# Side-chain swaps in a minibinder against a Bosea GST N-terminal domain-containing protein

The target was a GST N-terminal domain-containing protein from an unclassified Bosea.

Target sequence: MMILYCAPISPFARKVRMLTRHLGFEGDVEERFVDTAAPDATFFAANPLAKIPTLVTPQGQALFDSAVIAAYLDARAGNPLTPPGEACFAAKAYEALADGVMEAIVLIVYERRWREEAKREPRWVAHQEAKIARGLTRASETVVRPGHQLQIGDFSLAAALGYLDLRFEGTWRATFPDLEGWLTDFAAQVPAFEATRYHASSQRRA

Starting binder: SLSPEEKAKLRKEYYEQYLAKARELRKAMEANKDDPEKQKMYQEQYYELHSAIVENPLYTEAQKDRVGADVYDLVYGHQ

All structures and binding effects described here were computed, and none was measured.

## Step 1: H50M

In this prediction, H50M rendered the binder no more or less sticky toward the target. The binder's His50, on helix 2, had rested against target Ala200 and Gln203 and hydrogen-bonded to the Ala200 backbone. Methionine kept the packing without that bond, and binder Glu61 lost its hydrogen bond to target Ser201. Both bonds therefore seemed dispensable. The starting design remained the template, the best design so far and the basis for the next swap.

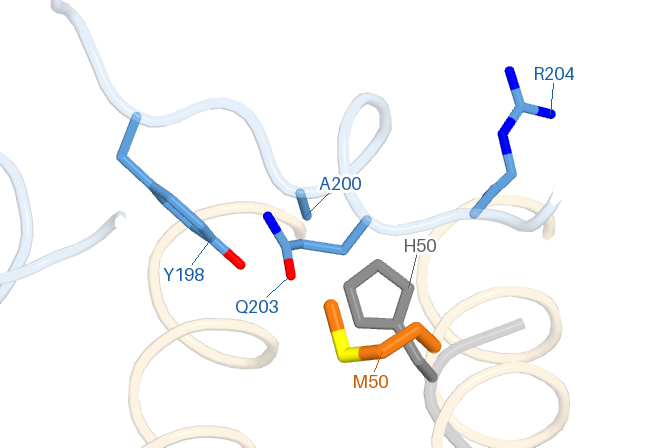
H50M with target Tyr198, Ala200, Gln203 and Arg204, showing the old side chain in gray, the new one in orange and target residues in blue. Only one of the repeated predictions is pictured each time, with dashes for its possible hydrogen bonds; a bond that most other predictions lack is treated as absent in the text.

## Step 2: S51L

For the S51L variant, the predicted strength of binding shrank. Neither serine nor leucine at this helix 2 position made a lasting contact with the target, so the contacts did not explain the decline. The template kept Ser51.

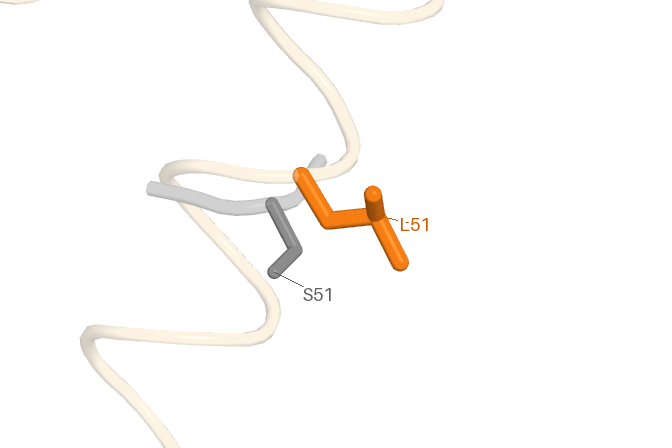
S51L, with no target residue near enough to be drawn.

## Step 3: D65L

In this model, D65L appeared to leave the binder far worse at binding the target. Binder Asp65, on helix 3, had lain against target Tyr198 and His199 and hydrogen-bonded to the backbone of Ala200. The variant could not be placed reliably on the target. A leucine side chain cannot form hydrogen bonds, so the swap may have removed an anchor. It was discarded.

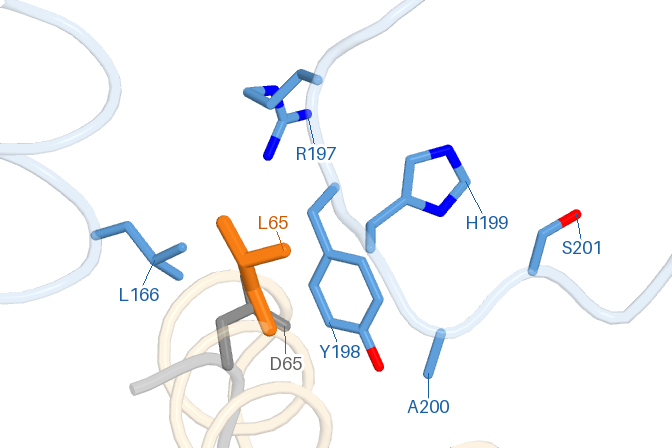
D65L among target residues including Tyr198, His199 and Ala200.

## Step 4: D70R

D70R was predicted to render the binder much less sticky toward the target. Binder Asp70, on helix 3, had formed a salt bridge with target Arg167, and with arginine in its place no dependable complex emerged. Reversing the charge probably turned attraction into repulsion in this arginine-rich part of the target. Asp70 stayed.

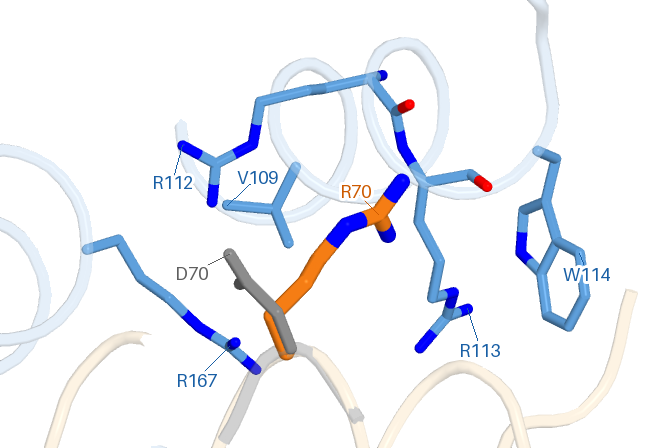
The D70R variant laid onto the template's pose, near target Arg112, Arg113, Trp114 and Arg167.

## Step 5: D65E

For the D65E variant, the computed strength of binding shrank sharply. As with leucine, the binder's position on the target became uncertain. Glutamate keeps the charge of aspartate but is one carbon longer, so charge alone was not enough. The hydrogen bond to the backbone of target Ala200 probably required aspartate's shorter reach. The template was unchanged.

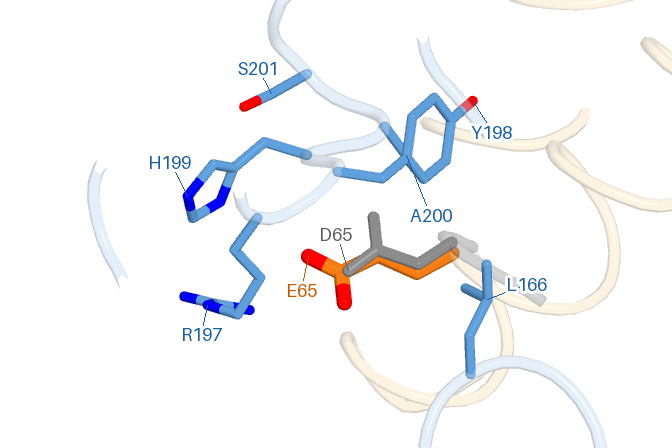
D65E beside the target stretch from Arg197 to Ser201.

## Step 6: Y47R and H50M

In this model, Y47R and H50M together appeared to leave the binder better at binding the target. On helix 2, binder Tyr47 had simply leaned on target Arg205. Arg47 lay along both Arg204 and Arg205 and made a backbone-to-backbone hydrogen bond with the latter. Binder Met50 touched target Ala200, Gln203 and Arg204, and the same hydrogen bonds were lost as in step 1. Target Arg205 also gained a salt bridge with binder Glu48 and a hydrogen bond from binder Ser51 to its backbone.

Because H50M alone had been neutral, Y47R was the likelier source of the gain, though the two may have cooperated. Placing arginine beside arginines risks repulsion, which the added packing and backbone bonds perhaps outweighed. Both swaps entered the template.

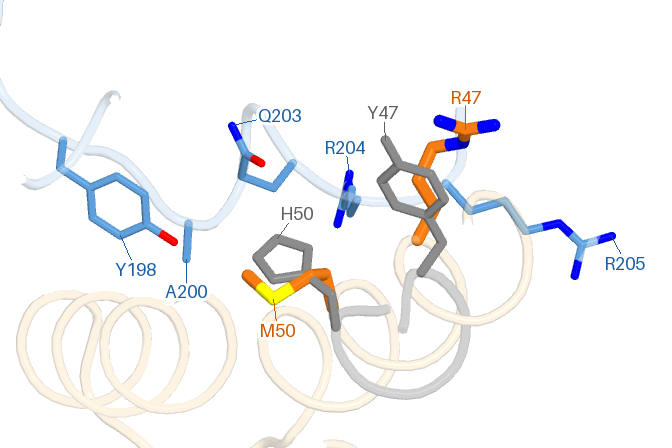
Y47R and H50M with target Ala200, Gln203, Arg204 and Arg205.

## Step 7: Y46F

In this prediction, Y46F rendered the binder stickier toward the target. Binder Tyr46, on helix 2, had only grazed target Gln203, whereas phenylalanine settled against it. On helix 3, binder Ala69 gained contact with target Tyr198, and binder Tyr72 with target Gln203. Removing the hydroxyl while keeping the ring may have allowed a closer fit. Phe46 was carried forward.

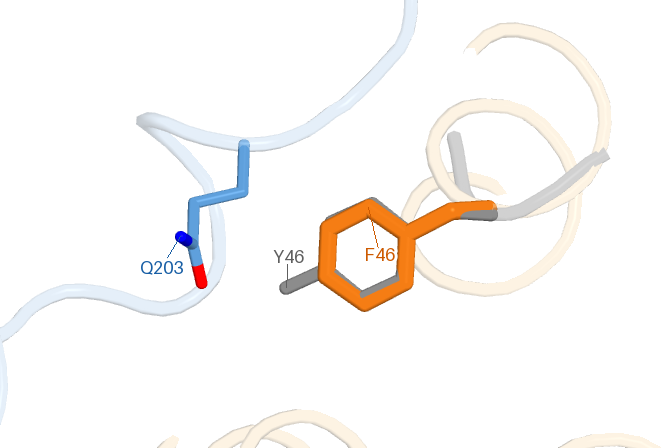
Y46F next to target Gln203.

## Step 8: E16D

For the E16D variant, the modelled strength of binding persisted. Neither acid at this helix 1 position engaged the target consistently, which probably explained why length mattered little. Binder His78 lost a backbone hydrogen bond to target Thr36 at no apparent cost. The template kept Glu16.

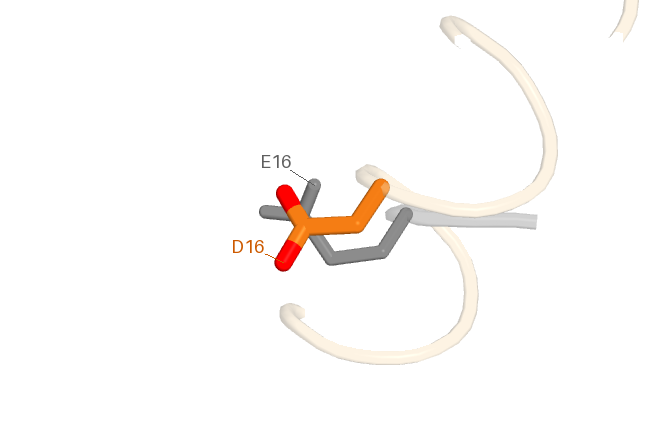
E16D, with no target residue within drawing range.

## Step 9: Q39R

In this model, Q39R appeared to leave the binder better at binding the target. Neither glutamine nor arginine at this helix 2 position held a contact with the target, and the changes came elsewhere. On helix 1, binder Arg26 now met target Thr36 and hydrogen-bonded to its backbone, and binder Glu30 reached target Ala37. Meanwhile, binder His78 lost its backbone bond to Thr36. The benefit thus seemed indirect, perhaps through a shift of helix 1, although the contacts did not show how. Arg39 joined the template.

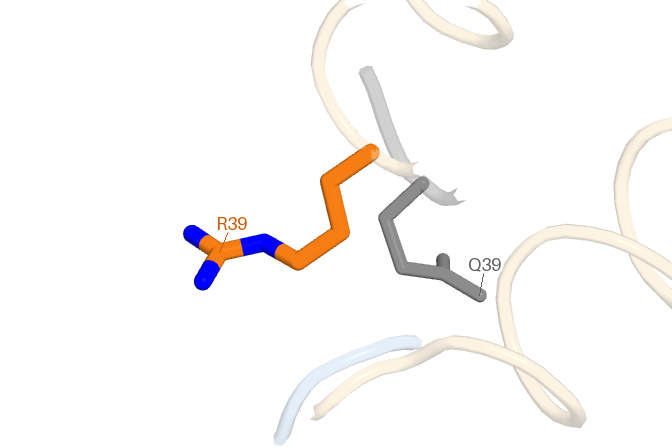
Q39R, with no target residue close enough to appear.

## Step 10: R47S and M50L

Together, R47S and M50L were predicted to render the binder far less sticky toward the target. Binder Ser47 merely brushed target Arg204, giving up arginine's packing and its backbone bond with Arg205. Binder Leu50 kept target Gln203 but traded Ala200 for Arg204. The binder's Ser51, Phe46 and Arg26 also lost contacts with target Arg205, Gln203 and Thr36, respectively.

New contacts, including a salt bridge from binder Glu55 to target Arg204, did not compensate. Losing the hold on Arg205 was a plausible cause, but neither swap was tested alone. Both were dropped.

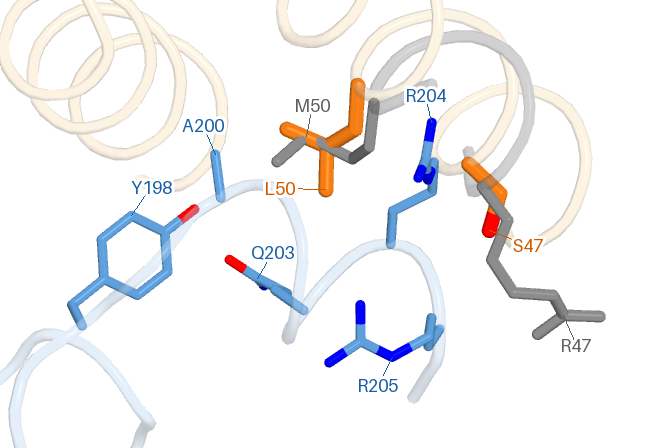
R47S and M50L with target Ala200, Gln203, Arg204 and Arg205.

## Step 11: K33V

For the K33V variant, the expected strength of binding held about level. In a binder loop, lysine and valine each rested on target Ala38, suggesting that this small nonpolar contact needed no charge. Binder Glu48 picked up a salt bridge with target Arg205, and binder Arg66 packed against target Arg167, without a net benefit. The template retained Lys33.

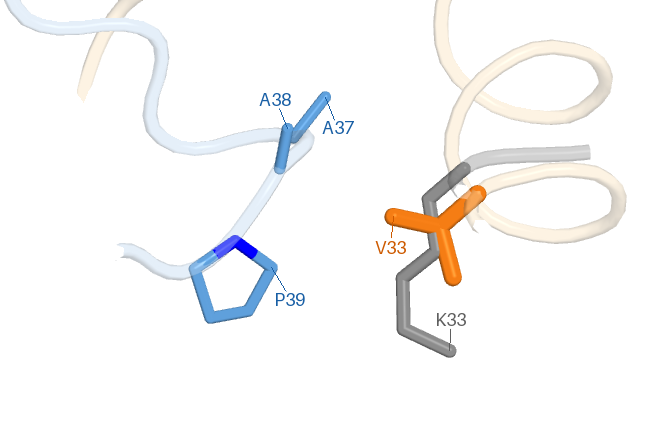
K33V near target Ala37, Ala38 and Pro39.

## Step 12: R66K

In this model, R66K appeared to leave the binder no better or worse at binding the target. Binder Arg66, on helix 3, had made a salt bridge with target Glu169 and a hydrogen bond to the Arg167 backbone, but it also sat near the positive charge of target Arg112. Lysine only skimmed target Leu166, Arg167 and Glu169. Lost attraction and relieved repulsion may have cancelled out. Arg66 stayed.

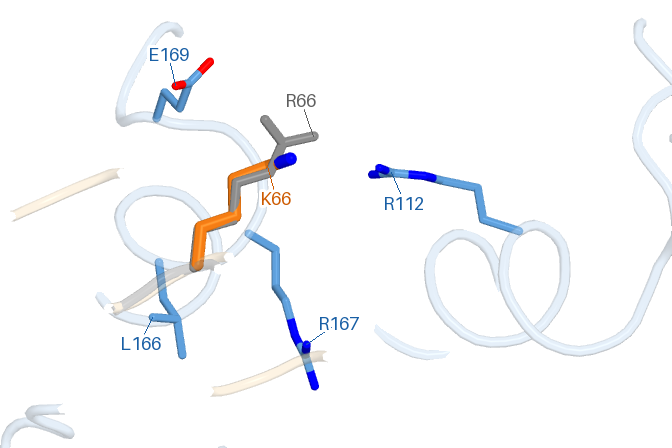
R66K among target Arg112, Leu166, Arg167 and Glu169.

## Step 13: F46L and M50Q

In this prediction, F46L with M50Q rendered the binder much less sticky toward the target. Binder Leu46 lost the contact that phenylalanine had made with target Gln203, while binder Gln50 kept Gln203 but let go of target Ala200. A smaller side chain at one position and a more polar one at the other probably thinned the packing of helix 2, although their effects could not be separated. Neither was kept.

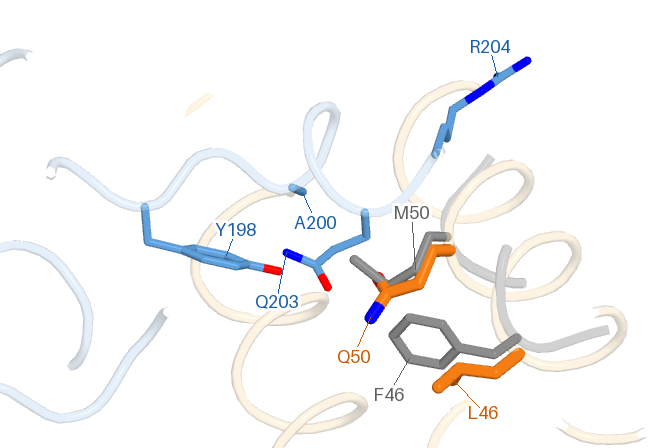
F46L and M50Q with target Tyr198, Ala200, Gln203 and Arg204.

## Step 14: L74V

For the L74V variant, the predicted strength of binding persisted. Binder Leu74, on helix 3, had touched target Trp114, and the shorter valine made no lasting contact. That hydrophobic pairing apparently contributed little. The template kept Leu74.

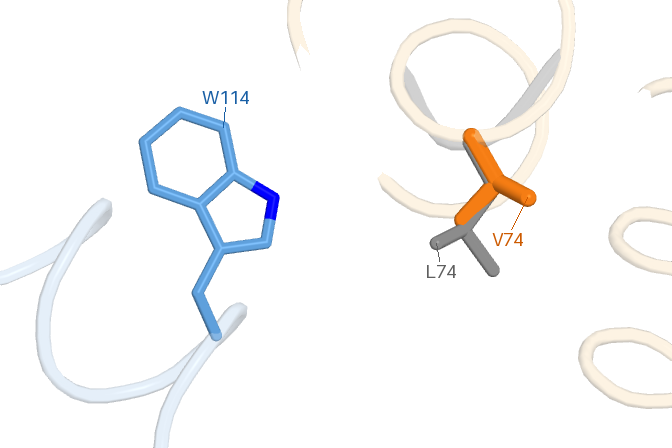
L74V beside target Trp114.

## Step 15: Y72H

In this model, Y72H appeared to leave the binder far worse at binding the target. Binder Tyr72, on helix 3, had nestled against target Pro8, Ile9 and Gln203, and histidine touched the same residues. Its smaller, more polar ring may have covered the nonpolar proline and isoleucine less well.

Farther away, binder Arg26 lost its packing and hydrogen bonds with target Thr36 and paired with target Asp35 instead. New contacts from binder His78 to target Thr36 and Trp114 did not rescue the variant. Tyr72 stayed.

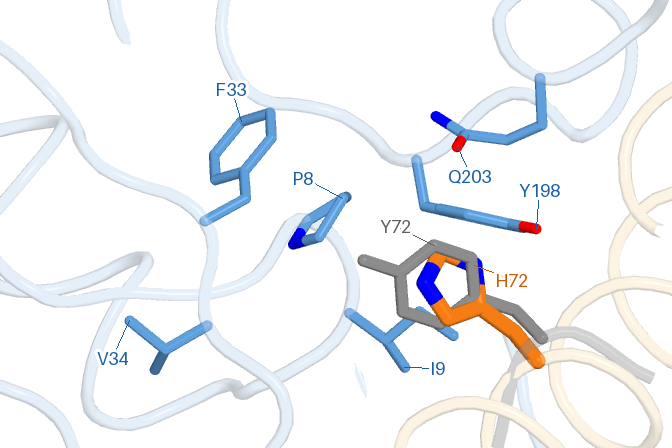
Y72H among target residues including Pro8, Ile9 and Gln203.

## Step 16: R26S and F46W

R26S with F46W was predicted to render the binder far less sticky toward the target. Binder Arg26 had lain against target Thr36 and Ala37 and hydrogen-bonded to Thr36, and serine kept none of this. Binder Trp46 still met target Gln203, but the binder's Glu30, Lys33 and Ser51 lost contacts with target Ala37, Ala38 and Arg205, respectively. Release of helix 1 was a plausible cause, though the bulk of tryptophan could also have contributed. Both swaps were discarded.

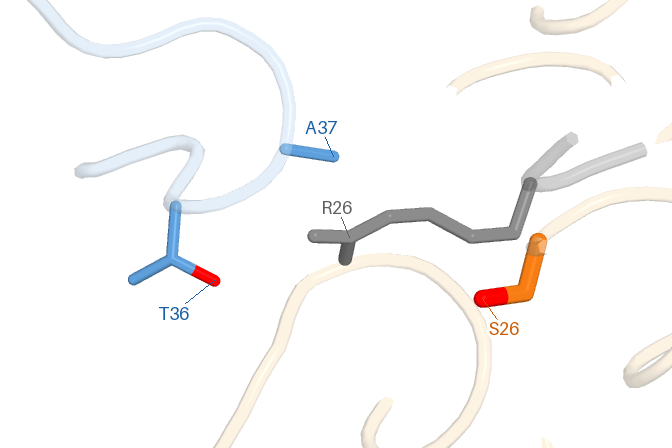
R26S near target Thr36 and Ala37.

## The final design

The best design was the template from step 9, carrying Q39R, Y46F, Y47R and H50M. It was predicted to bind far better than the starting design.

Final binder: SLSPEEKAKLRKEYYEQYLAKARELRKAMEANKDDPEKRKMYQEQFRELMSAIVENPLYTEAQKDRVGADVYDLVYGHQ

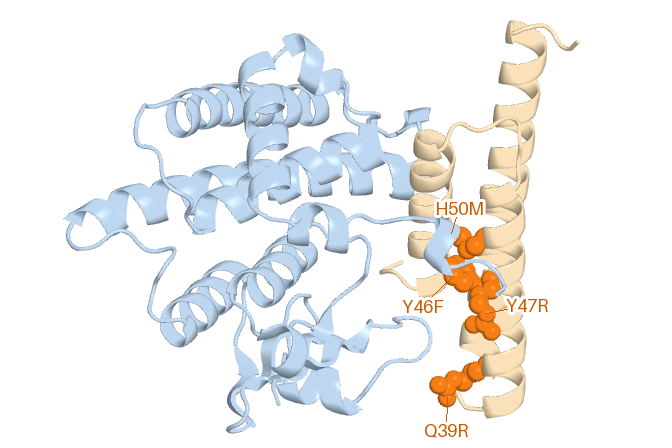
The whole final complex, with the target in pale blue, the binder in pale orange and the side chains changed from the start as orange spheres.

## What this target wants from a binder

On the binder's helix 3, the predictions favored a short acid at position 65 for the backbone of target Ala200, a negative charge at 70 for target Arg167, and tyrosine at 72 over target Pro8 and Ile9. Binder Asp73 also paired with target Arg113 and Arg167, but was never varied.

On helix 2, they favored phenylalanine at 46 against target Gln203, with arginine at 47 and serine at 51 holding the backbone of target Arg205. Position 50 accepted histidine or methionine. Arginine at 39 seemed to help indirectly, as binder Arg26 engaged target Thr36. Binder positions 16, 33, 66 and 74 tolerated the swaps tried.

The predictions argued against lengthening or removing the binder's acid at 65, reversing the charge at 70, and placing histidine at 72 or leucine at 51. They also disfavored the paired swaps that shortened binder Arg26, Phe46 or Arg47.